Interviewer: What is the target, and where does the binder sit?

Designer: It is a nuclease from Stenotrophomonas. The site is a set of strands and nearby loops, mixing arginines with aromatic and aliphatic side chains. Both the structures and the binding verdicts drawn from them are computed, not measured.

Interviewer: The target sequence is: MRTLPLLALLCMPALAGAATSRHASAQVKDQQGTPCVTVGDERAPVTVDHVQLFERSAGRERPLATAELGGDGQTLAPGHCLRLDEQPALRGVALSPGQAYGVVLVSSVPGPEGPSRRWYRGLFCVVGEGAQRHVLPLRDTPRERQKDLAACQLRQAP

The starting design, a 65-residue minibinder, is: MSKKDIILFASYIEIDGDDIDIYFEYNKKKKILKITVFINNEDGDTYYIKPSKKYIKYLIDYYGL

In silico complex, binder last:
């Protein structure tokens, strides 16, 4: 089951289009035990219209929740972050210590043929409980990410 | 164009050390599914298809939207 939808998509006939889309890293910061997500290295404000949250395990992501930001989205200035606990659709999602999670900010930018999409993906885990709870970011490459996750899990022992 | 007519969802898989990110944008009015694929965060390939009603329902149900 885990591979069937992806394989089917890769085999489907498709009409090729001009690629104006971009995939970039988001930075995930700890704000008092809550993930807070930036738009990475952008130099101008970005309008975010969706936040998607995933549990990551065994090389796959399982969707946990999606927040659609109302109106025309929320403008996120460089260096500012979006708190996941301030999004009503995300507030109830339990984040287990030692488990890896993915978050994607989805934005639109003006383009010559209308808006184009940009996706900003960040990865993190949570350590500690109560007042000691905090968020650890995971690095982008699979090898570095595995090291960061292992370190996160060791901090949850015993 | 109305944002109510657009459904966004995403998928991810790691295969043999490669990160494959797949992003979907379904226009309910035009019945066109835009699919953008990134491999290891490299420039994405974009595809447009007209999915069957059964296929798009399966994808939306599977990804929890």
């Amino acid at each position: 089951m885990r591979t069937l939808p992806l394989l089917a998509l890769l085999c489907m006939p498709a009409l090729a289009g001009a690629a104006t889309s971009r995939h970039a890293s988001a930075q995930v910061k700890d704000q008092q035990g809550t993930p807070c997500v930036t738009v990475g290295d952008e130099r101008a404000p970005v309008t975010v219209d969706h936040v998607q949250l995933f549990e990551r395990s065994a090389g796959r992501e399982r969707p946990l929740a999606t927040a659609e930001l109302g109106g025309d989205g929320q403008t996120l200035a460089p260096g500012h972050c979006l708190r996941l606990d301030e999004q009503p659709a995300l507030r109830g999602v339990a984040l287990s210590p030692g488990q890896a999670y993915g978050v994607v900010l989805v934005s639109s930018v003006p383009g010559p043929e209308g808006p184009s999409r940009r996706w900003y993906r960040g990865l993190f885990c949570v350590v500690g409980e109560g007042a000691q709870r905090h968020v650890l970011p995971l690095r982008d490459t699979p090898r570095e990410r595995q090291k960061d996750l292992a370190a996160c899990q060791l901090r949850q022992a015993p | 164009m109305s944002k109510k007519d657009i459904i966004l969802f995403a998928s991810y898989i790691e295969i043999d050390g490669d990160d494959i990110d797949i992003y979907f944008e379904y226009n309910k009015k035009k019945k066109i599914l835009k699919i953008t694929v990134f491999i290891n965060n490299e420039d994405g390939d974009t595809y447009y298809i007209k999915p069957s009603k059964k296929y798009i329902k399966y994808l939306i149900d599977y990804y929890g939207l």

Binder E14 lies against target G59, with a hydrogen bond between their backbones. Could E14L give a tighter hold?

Designer: No, the predicted hold is looser. Leucine still touches G59, but the backbone bond disappears, which may explain the loss.

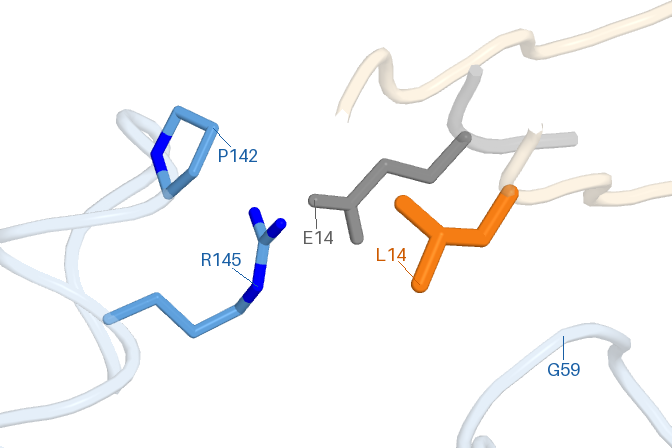
E14L beside target G59, P142 and R145, with the old side chain gray, the new one orange and target residues blue. Only one of the repeated predictions is pictured each time, with dashes for its possible hydrogen bonds; the text follows the consensus of the predictions, so the two can differ.

Interviewer: Binder E25 forms a salt bridge with target R117. Is the E25K mutant stronger or weaker than the running best?

Designer: Far weaker in the prediction, with no reliable placement on the target. Lysine probably turns attraction to that arginine into repulsion.

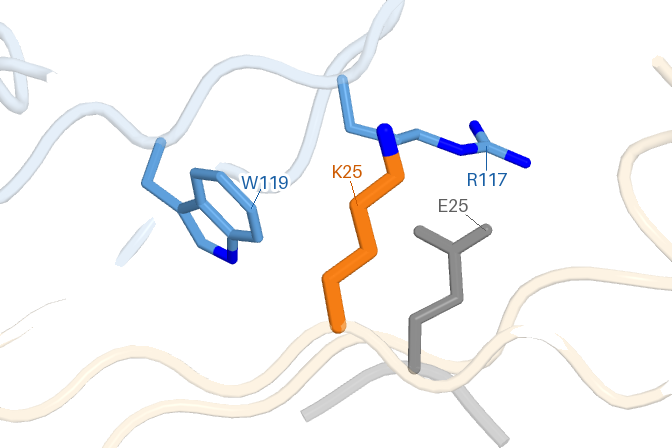
E25K with target R117 and W119.

Interviewer: Binder I22 rests on target L6. Is I22V harmful or helpful?

Designer: Neither, apparently: predicted binding is about the same. Valine has no lasting partner, so the L6 contact seems dispensable. The start remains the running best.

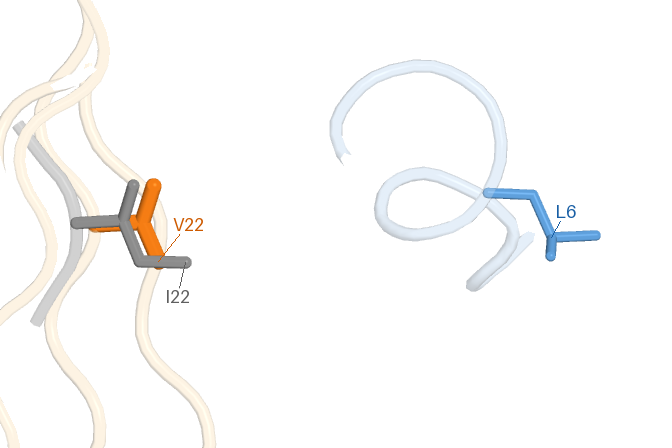
I22V near target L6.

Interviewer: Binder K3 grazes target D49 and the G71 loop, G17 grazes target P142, and Y55 rests on target L9. Could K3H, G17I and Y55V together tighten the hold?

Designer: No, a far looser hold is predicted, with no dependable pose. The blame cannot be divided among the three swaps.

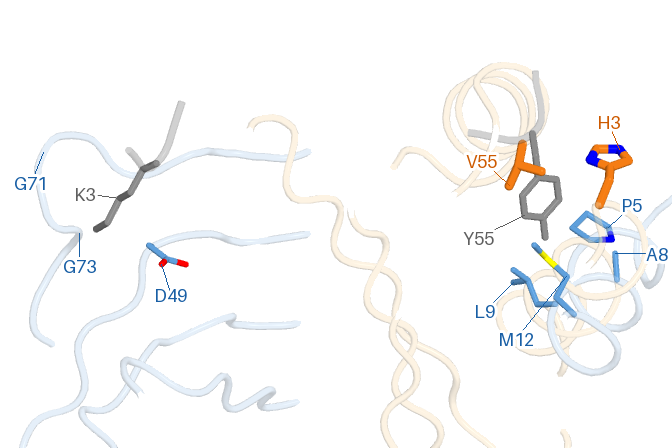
K3H and Y55V laid onto the earlier pose, near target L9, D49 and G71.

Interviewer: Back to binder E14, against target G59. Does E14R make a stronger binder or a weaker one?

Designer: Neither; it is predicted to bind equivalently, and E14 stays. Arginine keeps the backbone bond despite the like charge of target R145 nearby, suggesting that this bond matters more than charge here.

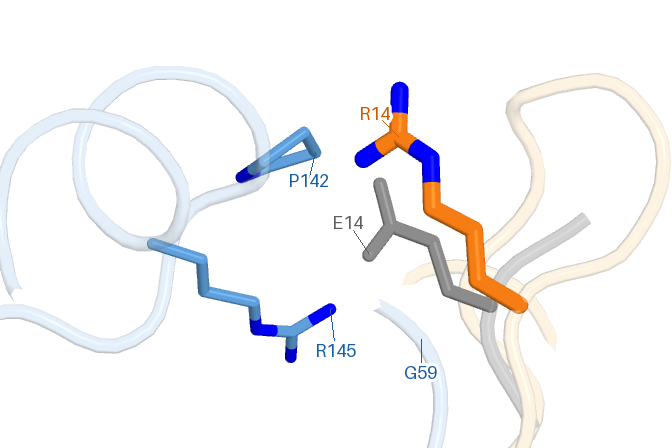
E14R with target G59, P142 and R145.

Interviewer: Binder F24 only brushes target L9. Is F24M harmful or helpful?

Designer: Helpful, by the prediction, and it becomes the running best. Methionine merely grazes target W119, but binder L8 and A10 gain contact with that ring while binder T36 and F38 lose it. The benefit may be indirect.

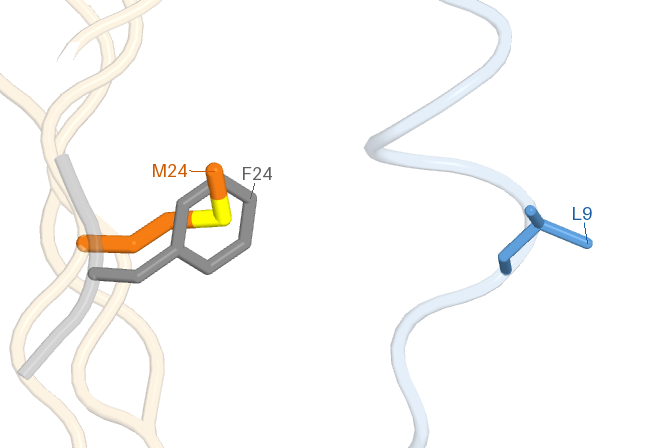
F24M near target L9.

Interviewer: Binder Y12 lies against target R56 and G59 through E61, and hydrogen-bonds to R145. Could Y12D tighten the hold?

Designer: No, the modelled hold is much looser. Aspartate forms salt bridges with target R56 and R121, and the binder shifts. Charge pairing apparently cannot replace the ring's broad contact.

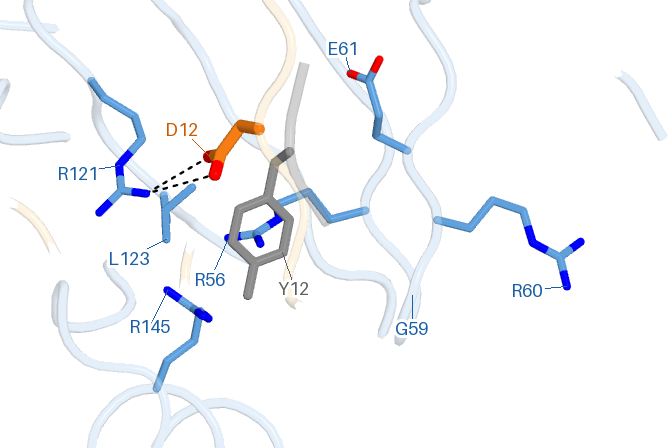
Y12D among target R56, E61, R121 and R145.

Interviewer: Binder A10 nestles against target F54, V104 and W119, its backbone bonded to Q52. Is A10Y stronger or weaker?

Designer: Weaker, as computed. Tyrosine reaches target R56 and E61, but loses Q52 and W119 as the pose moves. It is probably too bulky for this spot.

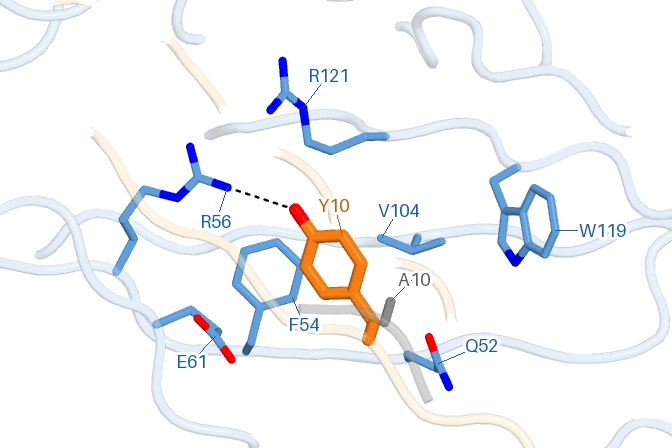
A10Y among target Q52, F54, R56, V104 and W119.

Interviewer: Binder M1 has no stable partner, and T36 touches target S21. Is M1N with T36S harmful or helpful?

Designer: Helpful, the prediction suggests, and both carry forward. Serine hydrogen-bonds to target S21, and binder Y12 gains a bond to target R56. These may contribute, though neither swap appears alone.

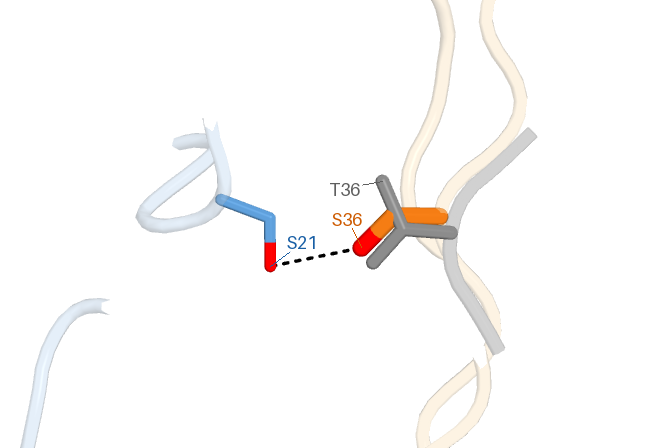
T36S beside target S21.

Interviewer: Binder A10 sits on its hydrophobic patch, while N41 bonds to target H23 and touches P142. Could A10E with N41D tighten the hold?

Designer: No, a far looser hold is expected, and no trustworthy pose emerges. Burying a charge at position 10 is a plausible cause, but N41D may share the blame.

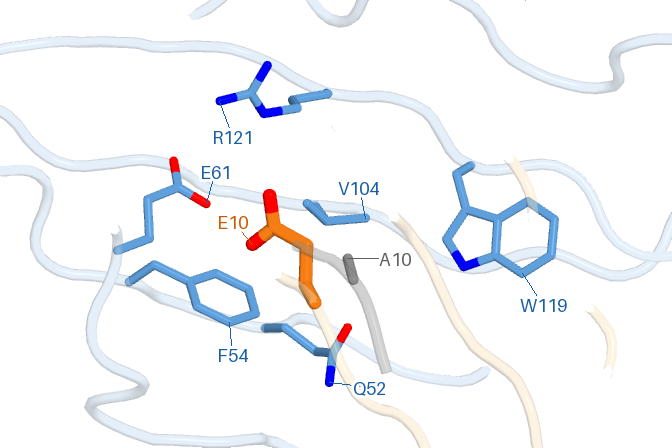
A10E with target Q52, F54, V104 and W119.

Interviewer: Binder L8 contacts target H50, V106, R117 and W119, and D19 meets target R145 and Q146. Is L8H with D19E stronger or weaker?

Designer: Predicted to be far weaker. Glutamate forms a salt bridge with R145, but histidine loses R117 and W119. Poorer hydrophobic packing may outweigh the bridge, although the two effects are entangled.

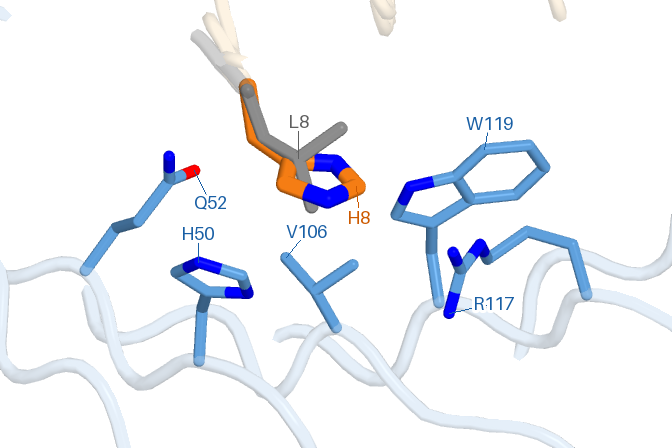
L8H among target H50, V106, R117 and W119.

Interviewer: Binder Y12 covers target R56 and its neighbours, E14 pairs with target G59, and Y23 bonds to target H23 and R121. Are Y12A, E14D and Y23F together harmful or helpful?

Designer: Very harmful, by the prediction. Alanine hardly reaches the target, aspartate keeps the backbone bond, and phenylalanine packs without tyrosine's hydrogen bonds. Losing the Y12 ring is a likely contributor, given Y12D.

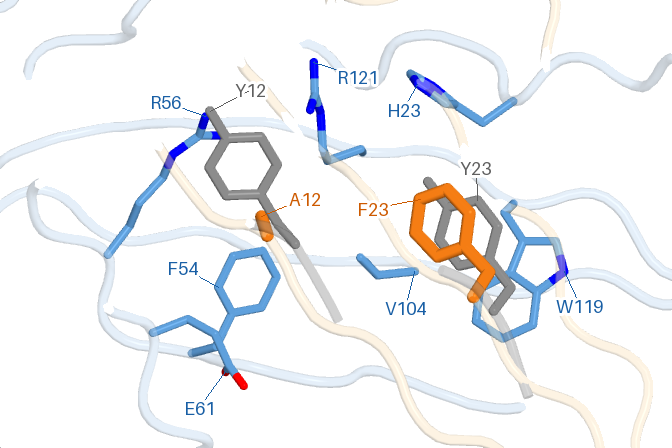
Y12A and Y23F with target H23, R56, W119 and R121.

Interviewer: Binder M24 grazes target W119, I49 touches target M12, and L59 has no steady partner. Could M24F, I49H and L59K tighten the hold?

Designer: Yes, a tighter hold is predicted, and all three carry forward, undoing F24M. None makes substantial contact, so their own interactions don't explain it. The pose shifts, with binder Y12 gaining target F54 and a backbone bond to E61, and binder L8 a backbone bond to target H50.

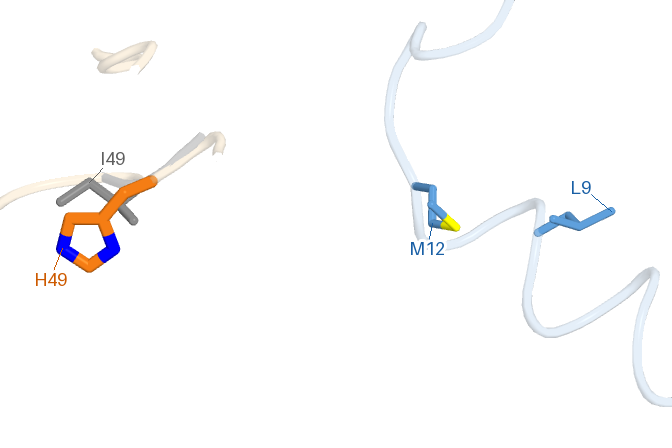
I49H near target L9 and M12.

Interviewer: Binder Y63, on the helix, rests against target Q52 and P63 and bonds to E61. Is Y63T stronger or weaker than the running best?

Designer: Much weaker, as modelled. Threonine only skims P63, and the binder moves. It seems too short to span those partners.

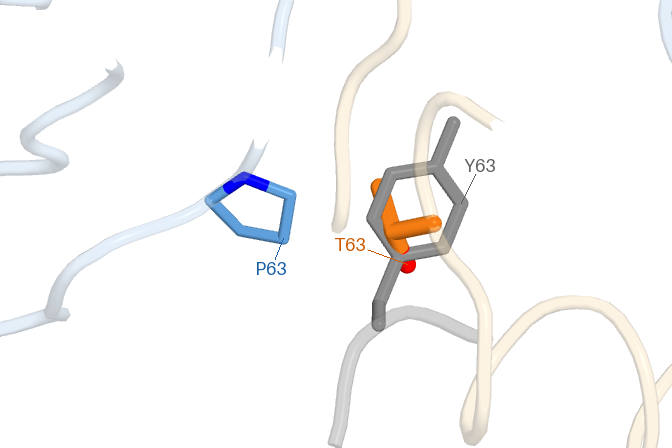
Y63T beside target P63, with the old binder laid onto the new pose.

Interviewer: Binder L8 sits among target H50, V106, R117 and W119, while Y62 touches target P63 and bonds to the E61 backbone. Is L8Q with Y62V harmful or helpful?

Designer: Harmful, the prediction suggests. Glutamine keeps leucine's neighbours, and valine keeps P63 but loses the bond. Either added polarity at position 8 or that missing bond could be responsible.

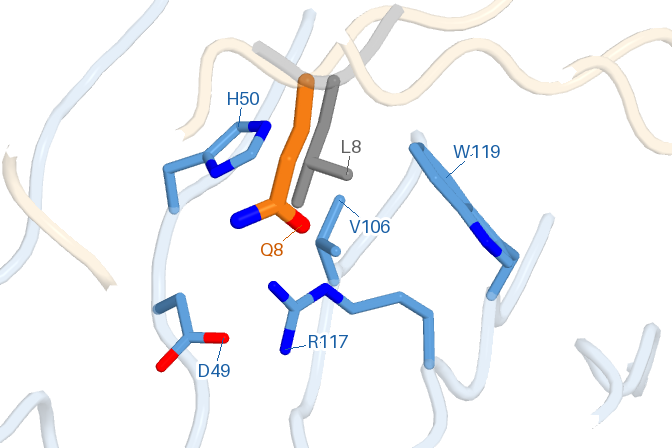
L8Q among target H50, V106, R117 and W119.

Interviewer: Binder Y63 again, spanning target Q52, E61 and P63. Could Y63I give a tighter hold?

Designer: No, the computed hold is far looser. Isoleucine scarcely reaches P63, and binder Y12 loses target F54. Hydrophobicity alone seems no substitute for tyrosine's reach and hydroxyl.

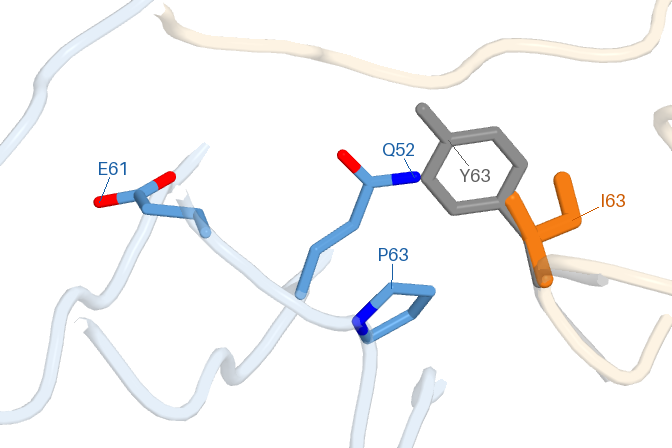
Y63I with target Q52, E61 and P63.

Interviewer: Binder A10 now touches target V104 and W119, its backbone still bonded to Q52. Is A10T stronger or weaker?

Designer: Weaker in the prediction. Threonine bonds to Q52 and meets target F54, but leaves V104 and W119 as the pose shifts. Even modest bulk appears unwelcome.

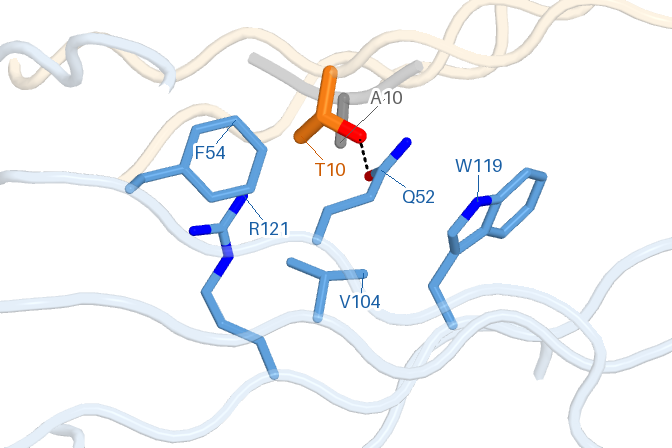
A10T among target Q52, F54, V104 and W119.

Interviewer: Binder K34 hydrogen-bonds to target S21 and the backbone of A19. Is K34L harmful or helpful?

Designer: Very harmful, as computed. Leucine finds no lasting contact, and the binder shifts. Lysine's amino group probably tethers this target loop, which a hydrocarbon side chain cannot do through hydrogen bonds.

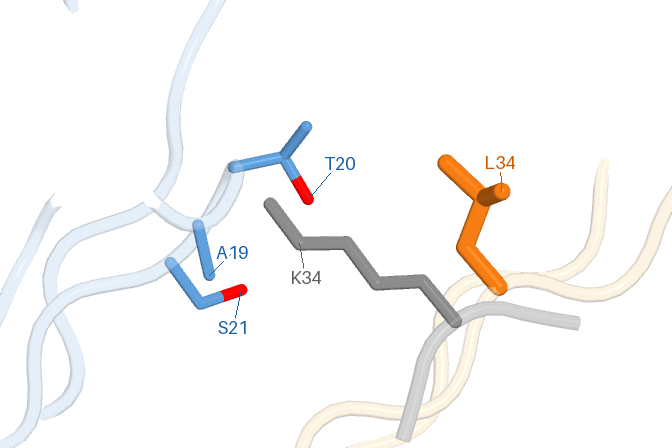
K34L near target A19, T20 and S21.

Interviewer: Binder S11 bonds to target E61, Y23 engages target H23 and W119, and F38 lies on target R22 and H23. Could S11Y, Y23V and F38D tighten the hold?

Designer: No, a much looser hold is predicted. Aspartate gains a salt bridge to R22, but the new tyrosine loses E61, valine loses H23, and the pose moves. Those losses may add up; no single swap is isolated.

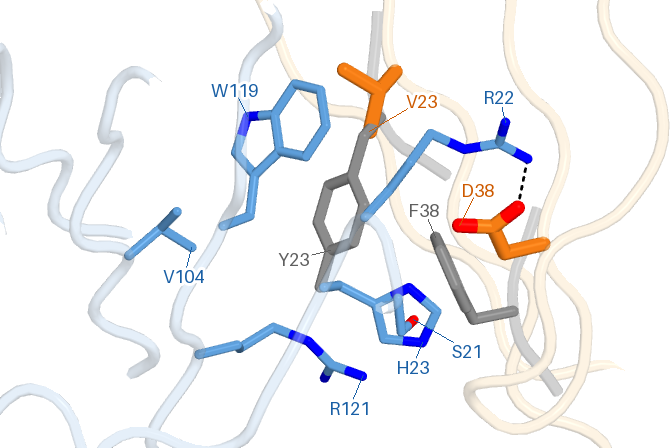
F38D and Y23V with target R22, H23 and W119.

Interviewer: Which design is best overall?

Designer: The one carrying M1N, T36S, I49H and L59K, with F24 restored. It is predicted to bind far better than the start, with a confidently modelled interface. Its sequence is: NSKKDIILFASYIEIDGDDIDIYFEYNKKKKILKISVFINNEDGDTYYHKPSKKYIKYKIDYYGL

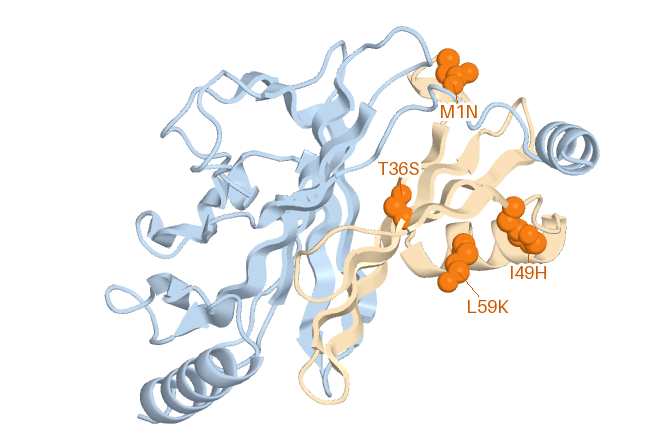
The whole final complex, with the target pale blue, the binder pale orange and side chains that differ from the start as orange spheres.

Interviewer: What does this target want from a binder?

Designer: The predictions favor a first strand whose backbone bonds to target H50, Q52, G59 and E61. Along it, they prefer a tiny A10 against target V104 and W119, an aromatic Y12 among target F54, R56 and R121, and probably a hydrophobic L8. Binder position 14 accepts glutamate or arginine better than leucine.

Around that strand, they favor an acidic E25 facing target R117, a hydrogen-bond donor like K34 by target A19 and S21, and Y63 reaching target Q52, E61 and P63. Binder Y23, F38 and N41 surround target H23, though their swaps appear only in combinations, and binder D19 and D21 pair with target arginines.

The predictions argue against enlarging position 10, shrinking Y12 or Y63, reversing the charge at 25, or making 34 hydrophobic. Even on this arginine-rich site, they discourage giving up close packing to gain a salt bridge.